Reshaping an antibody interface with Tim50

The target is mitochondrial import inner membrane translocase subunit Tim50 from Dictyostelium discoideum, possibly a single domain: PGGKKYTLVIDIDALTEITKTSKYPTLYKRAGLDFFLDHLRKDYEIYLYFNGNIPQNKYEQLQFKIDTNGKYFTGLLYPETGIKERNQFSKKIEMLDRDPSKVIFIDAASPYDHPNVINIGKFKSNSKDKLLIELLPVLESF

The starting binder is an antibody Fv: VH: EVQLVESGGGLVQPGGSLRLSCAASGFTFSDYSMNWVRQAPGKGLEWVSYISSSGSYIYYADSVKGRFTISRDNAKNSLSLQMNSLRDEDTAVYYCARETVEFDSYGMDVWGQGTTVTVSS VL: DIQMTQSPSSVSASVGDRVTITCRASQGISSWLAWYQQKPGKAPKFLIYAASSLQSGVPSRFSGSGSGTDFTLTISSLQPEDFATYYCQQANSFPYTFGGGTKVEIK

Backbone model:
Amino acid sequence: PGGKKYTLVIDIDALTEITKTSKYPTLYKRAGLDFFLDHLRKDYEIYLYFNGNIPQNKYEQLQFKIDTNGKYFTGLLYPETGIKERNQFSKKIEMLDRDPSKVIFIDAASPYDHPNVINIGKFKSNSKDKLLIELLPVLESF
Amino acid sequence: EVQLVESGGGLVQPGGSLRLSCAASGFTFSDYSMNWVRQAPGKGLEWVSYISSSGSYIYYADSVKGRFTISRDNAKNSLSLQMNSLRDEDTAVYYCARETVEFDSYGMDVWGQGTTVTVSS
Amino acid sequence: DIQMTQSPSSVSASVGDRVTITCRASQGISSWLAWYQQKPGKAPKFLIYAASSLQSGVPSRFSGSGSGTDFTLTISSLQPEDFATYYCQQANSFPYTFGGGTKVEIK
Repeated sequence: PGGKKYTLVIDIDALTEITKTSKYPTLYKRAGLDFFLDHLRKDYEIYLYFNGNIPQNKYEQLQFKIDTNGKYFTGLLYPETGIKERNQFSKKIEMLDRDPSKVIFIDAASPYDHPNVINIGKFKSNSKDKLLIELLPVLESF
Repeated sequence: EVQLVESGGGLVQPGGSLRLSCAASGFTFSDYSMNWVRQAPGKGLEWVSYISSSGSYIYYADSVKGRFTISRDNAKNSLSLQMNSLRDEDTAVYYCARETVEFDSYGMDVWGQGTTVTVSS
Repeated sequence: DIQMTQSPSSVSASVGDRVTITCRASQGISSWLAWYQQKPGKAPKFLIYAASSLQSGVPSRFSGSGSGTDFTLTISSLQPEDFATYYCQQANSFPYTFGGGTKVEIK
């Protein structure tokens, strides 16, 4: 909650991919996702950021698939209707009413012009990368 | 086999109240978001309200905010619409409609037969 | 709110004709558009989702296209059972909104 040292905002595309290689879309989690979130929630407020390509009626379903017991995320962030997606990210950081130097943003898209943005790339479900696990010592050193 | 059956429509005076119900069968109700959609006589479709599968997210059309309350009981496989302060313009056939669950399949894939609400002096 | 403008409001056609219905959104909705068919006295029937994907059981003579703001429903060879009213609906954001409908009538 609001008593934690830092706030982490994570683009959903850095954590998961929905594939369309079959008749039924499937959500895949990046390697180490549950371990990553469970470790960080102890010291971080964690917000899940939805990009503009996901309609609002799917937010609850996707949140539940990532955080079944509601223990990881402090809240959700998402674009305002009618506002271009790429500008939403910077505006949402400002709207959190937090010290910007204590907000860390994990981004999947092109780099934003913000000093506390860590870009780990969009997750691809055929990847075995360990980027979430490798990021833990960095985030825990703050 | 998948069915939605609305009930509770009827004739009511302006300012009155009605409670609509929608009974679901043939599918796992608690997995689906649900909608109410209405259609005034001789007019097009108008979305009224949405409730997420858990009930945690609820949205209303501006025309009904503050007067209508959507709710669901997942143990009883039922969706409800409490309609208060009814007006002549609320006269319509009211449908309950199931939202698709697939990520790339956006729309209301199963509809009930509708229940008629008439608001008349 | 996203307005959906549907045209034409009605069309008279003969069996075998190609029928085209358009739907325009007041702002971008990506591909989050559905099409429904409704016959008099009946509930709407889900036809097309994601602008171009046919719902199971829908005949292949129905097709949808478009993205962003401009969308089209086409019936390639009209059949007697296709005389109905057609609605588009955006599913991008709340409030959900429908087009005004297009009535396809026998010429």

The site comprises a helix spanning Q56 to Q63, the preceding loop from N51 to P55, and nearby residues including I18, K23, P25 and T81. Target residues have no prefix, while H: and L: mark the binder's heavy and light chains, each numbered sequentially. All structures and outcomes here come from prediction, not experimental measurement. Each trial mutates the incumbent, the best design so far, and is compared with it.

Trial 1 combines H:D31S, H:F103Y and L:S30Y, and predicted binding is as poor as before. The mutations remove a charge from CDR-H1, add a hydroxyl to CDR-H3 and place a ring in CDR-L1. Neither this variant nor the starting design docks reliably, so there are no contacts to compare. The starting design stays.

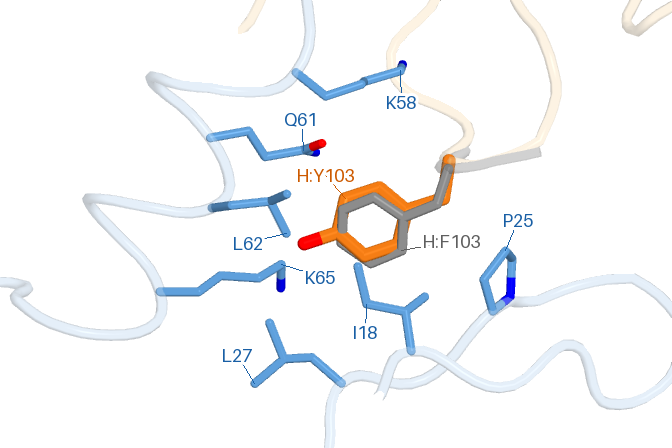
H:F103Y near target I18, P25 and K58, with the old side chain gray, the new one orange and target residues blue. Each close-up shows one of several predicted models, with close polar atoms joined by dashes; a bond that most other predictions lack is treated as absent in the text.

Trial 2 pairs H:D31S and L:S30Y with H:F103W instead. Again, binding is predicted to be no tighter. The larger ring does not settle the antibody into a definite position in this background, and the set is dropped.

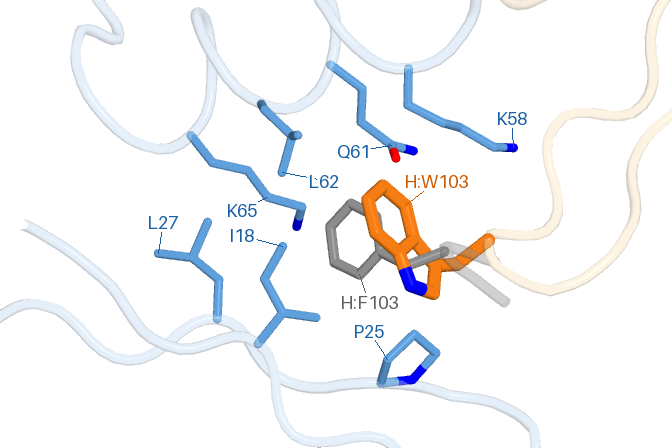
H:F103W beside target I18, P25, K58 and L62.

Trial 3 makes H:D31S, H:S33N and H:F103Y. Predicted binding remains equally poor and the placement uncertain, but this variant becomes the incumbent, so all three mutations carry forward.

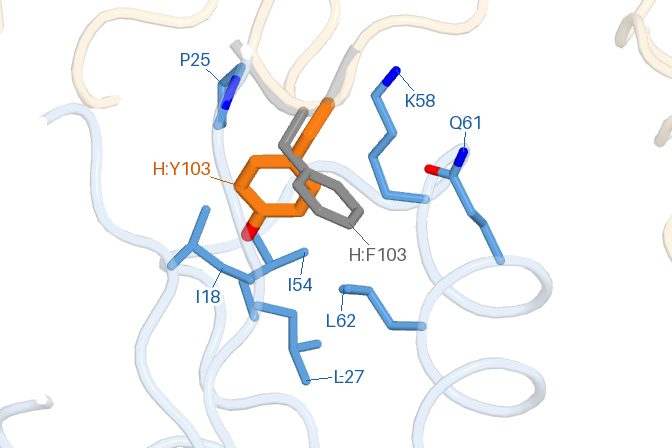
H:F103Y with target P25, I54, K58 and L62.

Trial 4, L:F94P, leaves predicted binding just as weak. Proline removes an aromatic ring and constrains the CDR-L3 backbone, yet no dependable binding mode emerges. L:F94 stays.

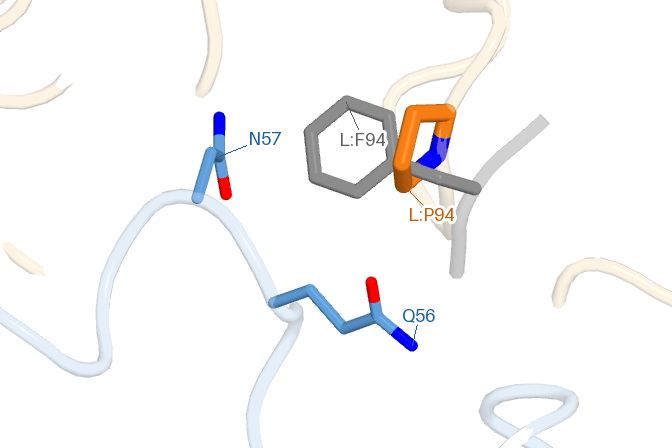
L:F94P next to target Q56 and N57.

Trial 5 tries H:N33S, H:E102D and L:S93R, with no predicted gain. The complex is still too uncertain to interpret, and the incumbent holds.

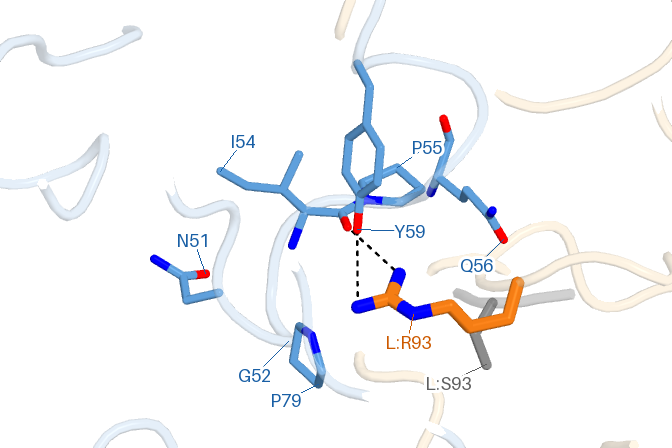
L:S93R among target I54, Q56, Y59 and P79.

Trial 6 introduces H:Y103W and L:N92H. The variant is predicted to bind more tightly and becomes the incumbent. An interface can now be read: H:W103 rests against I18, P25, K58 and L62, while L:H92 hydrogen-bonds to the G52 backbone and pairs its own backbone with that of Q56. A broad indole plausibly suits this patch of nonpolar side chains and lysine's hydrocarbon stem. The mutations arrive together, however, and tryptophan was not enough in trial 2.

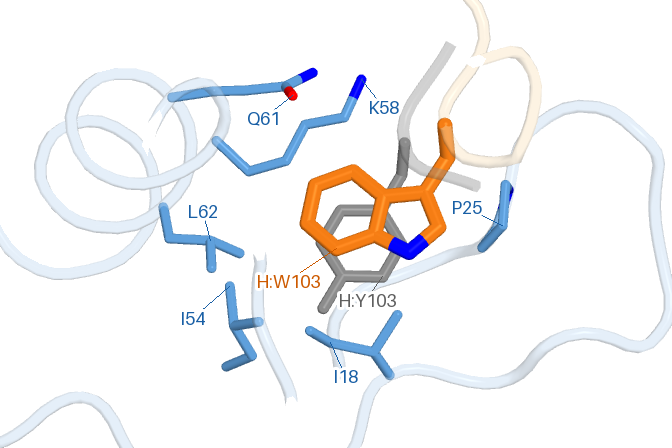
H:Y103W beside target I18, P25, K58 and L62.

Trial 7 reverts three positions through H:N33S, H:W103F and L:H92N. It is predicted to bind far more weakly and is discarded. The incumbent has a hydrogen bond from H:N33 to the N57 backbone, along with the indole packing and histidine contacts, whereas the variant no longer docks convincingly. Serine may be too short to reach N57, though any of the reversions could contribute.

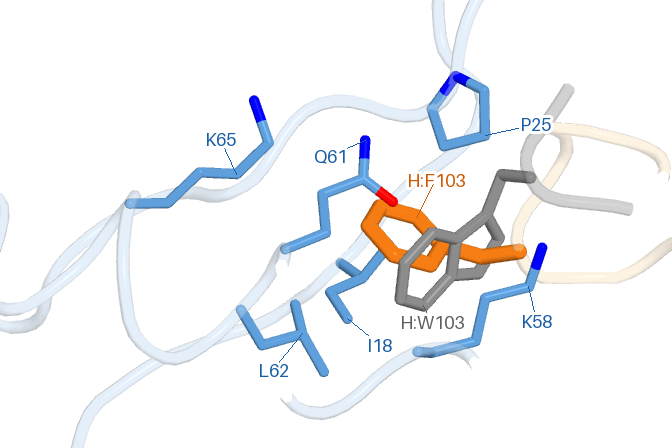
H:W103F near target I18, P25, K58 and L62.

Trial 8 applies H:N33S, H:S54R and L:H92N. Predicted binding is weaker, so the incumbent remains. The defined binding mode disappears even with H:W103 present. Besides repeating two reversions, this set replaces a serine that hydrogen-bonds to E60. Arginine complements that glutamate in charge but may be too bulky here; its effect is not isolated.

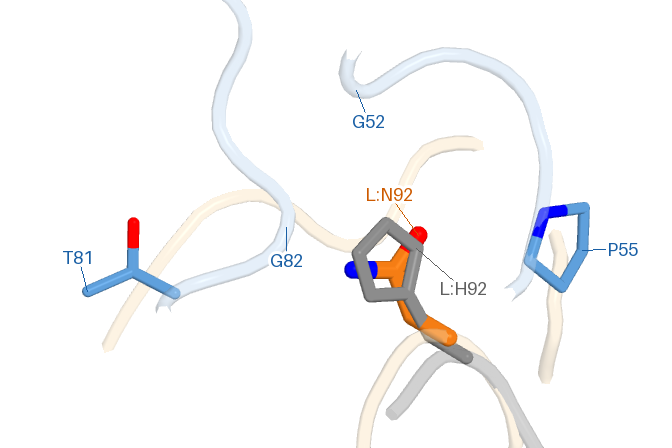
L:H92N with target G52, P55, T81 and G82.

Trial 9 brings together H:V101I, H:E102D, L:S30Y, L:H92N and L:S93R. Tighter binding is predicted, and all five are kept. Where L:S30 had no lasting contact, L:Y30 lies against G52 and N53 and hydrogen-bonds to the G52 backbone, perhaps replacing the bond lost with histidine. L:N92 preserves the main-chain bond to Q56. L:R93 reaches the I54 backbone and leans on Q56, which serine only grazed.

In the heavy chain, H:D102 retains the salt bridge to K23 and backbone bond to K58, while H:I101 just brushes K58. Elsewhere, H:Y59 gains a bond to Q56 and L:Q27 leaves T81. Better coverage of the target loop by longer side chains is a likely explanation.

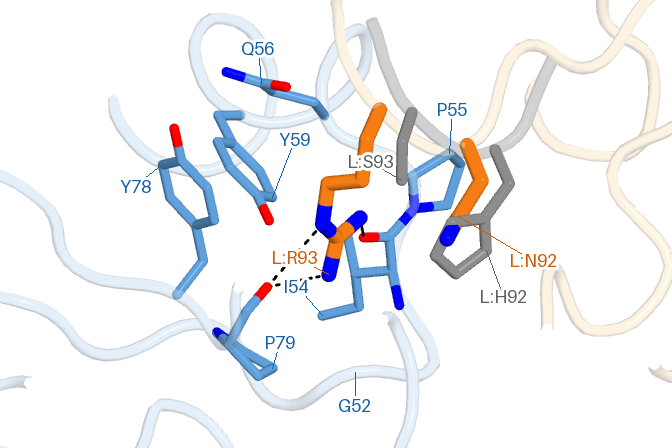
L:S93R and L:H92N near target G52, I54, Q56 and Y59.

Trial 10 adds H:S53Y and H:I101T, giving a new incumbent that is predicted to bind more tightly. Tyrosine turns a glancing contact with E60 into packing, H:T101 bonds to K58 through its backbone, and L:Q27 returns to T81. The ring may cover more of the helix, while threonine may act indirectly through loop shape.

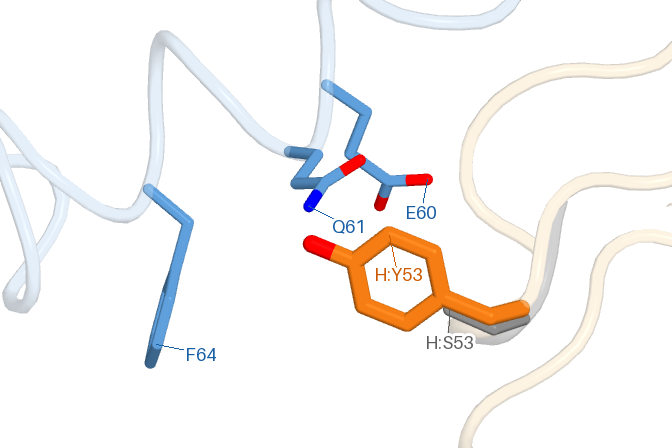
H:S53Y beside target E60, Q61 and F64.

Trial 11 tests H:I58T, H:T101I and L:Y30R. Predicted binding is about the same, and none is retained. L:R30 hydrogen-bonds to G52 and N53 where tyrosine packed, L:W32 gains packing but loses a hydrogen bond, and L:R93 switches from the I54 backbone to that of P79. H:I101 loses the K58 bond, while H:T58, like the isoleucine before it, stays off the target. The gains and losses appear to cancel.

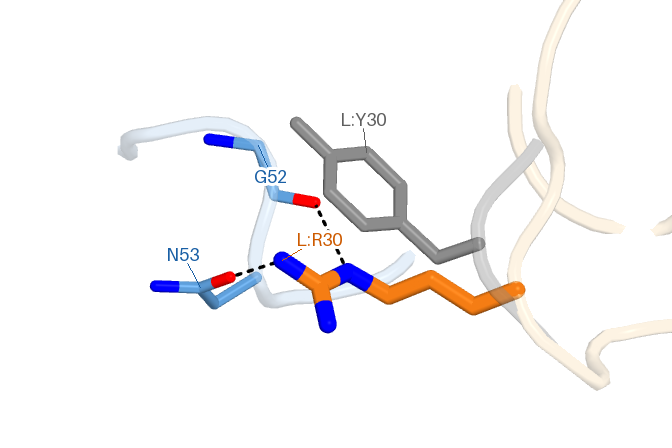
L:Y30R next to target G52 and N53.

Trial 12 makes H:Y57K, H:W103Y, L:Q27H and L:R93T. This design is predicted to bind much more weakly and is set aside. H:K57 still meets E60 but lacks tyrosine's contact with L76 and bond to Q63. L:T93 bonds to Q56 but gives up arginine's bonds to I54 and Y59. H:Y103 keeps the patch except for K20, and H:H27 has no part here; it is L:H27 that preserves the T81 contact. Several losses probably add up, and no single mutation can be blamed.

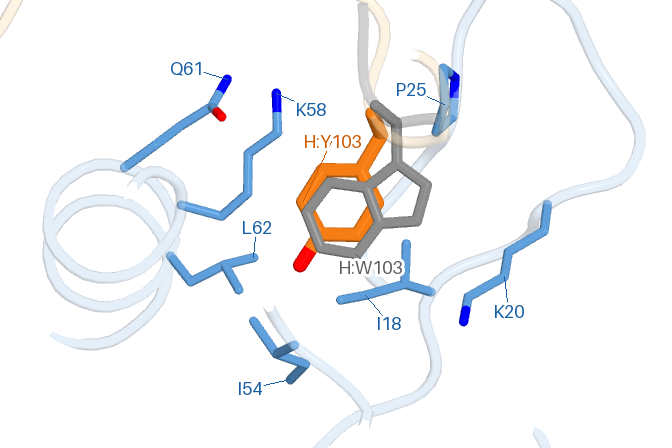
H:W103Y among target I18, K20, P25 and L62.

Trial 13 combines H:Y50W, H:I58T, H:Y106W, L:Q89L and L:A91Y. Binding is predicted to be slightly tighter, and the set is adopted. H:W50 continues to press on N57, and L:Y91 bonds to that residue through its backbone, where alanine hardly touched it. H:W106 gives up packing against P55 and K58, while H:T58 and L:L89 make no stable target contact. New backbone bonds link H:T101 to Q61 and H:S105 to K58, but contacts with L76 and K20 vanish, as does the H:E99 bond to N57. Such trading may explain the small gain.

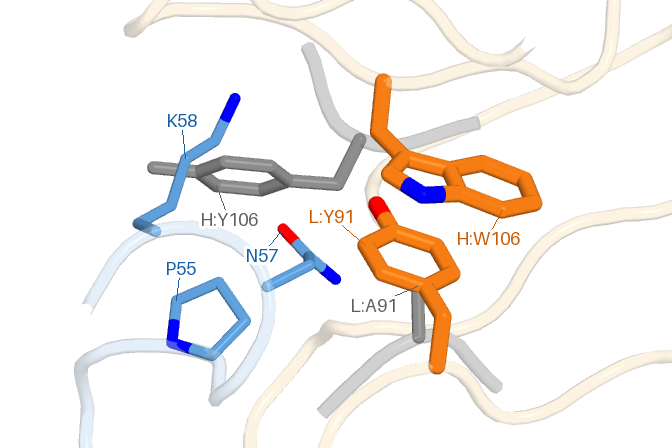
L:A91Y and H:Y106W around target P55, N57 and K58.

Trial 14 tries H:T101I, H:W103F and L:L54R. Predicted affinity hardly changes, and the incumbent stands. H:F103 loses I18 but still covers P25, K58 and L62. H:I101 loses the Q61 bond, and L:R54 is away from the interface. These losses do not explain the level result, though a more developed interface may tolerate the smaller ring.

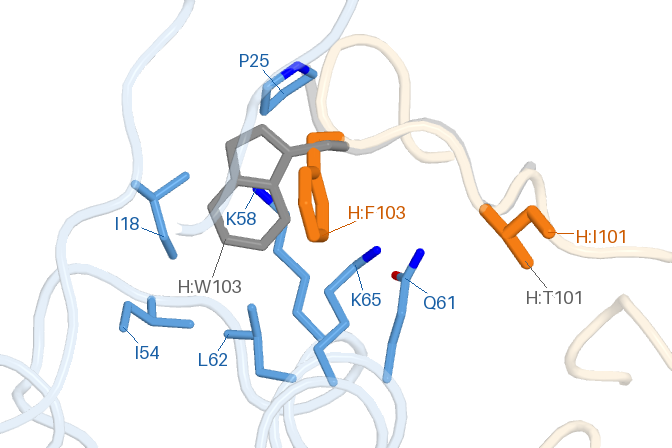
H:W103F and H:T101I near target P25, K58, Q61 and L62.

The best design overall comes from trial 13. It is predicted to bind far more tightly than the start, with moderate confidence in the modelled interface: VH: EVQLVESGGGLVQPGGSLRLSCAASGFTFSSYNMNWVRQAPGKGLEWVSWISYSGSYTYYADSVKGRFTISRDNAKNSLSLQMNSLRDEDTAVYYCARETTDWDSWGMDVWGQGTTVTVSS VL: DIQMTQSPSSVSASVGDRVTITCRASQGIYSWLAWYQQKPGKAPKFLIYAASSLQSGVPSRFSGSGSGTDFTLTISSLQPEDFATYYCLQYNRFPYTFGGGTKVEIK

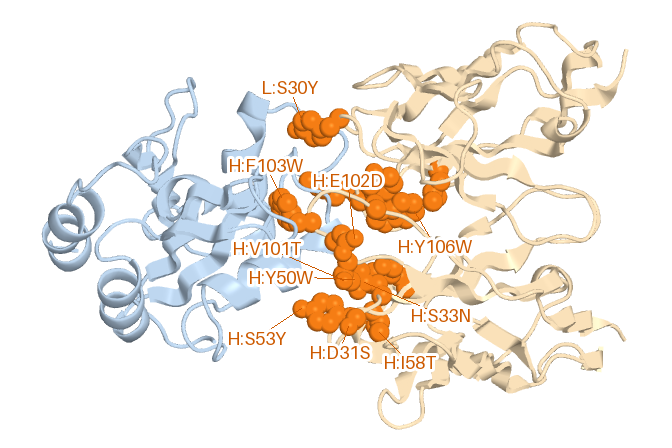
The final complex, with the target pale blue, the binder pale orange and side chains that differ from the start as orange spheres.

Against this target, the predictions favor an aromatic side chain on the patch formed by I18, P25, K58 and L62, with H:W103 preferred but phenylalanine tolerated in a late background. Along the helix, they favor rings at H:W50, H:Y53 and H:Y57, small hydroxyl donors to E60 at H:S52 and H:S54, and a CDR-H3 backbone that bonds to K58 and Q61. The preceding loop suits long or aromatic hydrogen-bond donors: L:R93, L:W32, and either L:Y30 or L:R30. CDR-L3 also holds Q56 and N57, largely through its backbone.

The predictions argue against replacing H:Y57 with lysine while shortening L:R93, although those changes occur only within a larger set. They also favor keeping H:N33: it has no steady contact in the final model, but no variant with serine there docks reliably.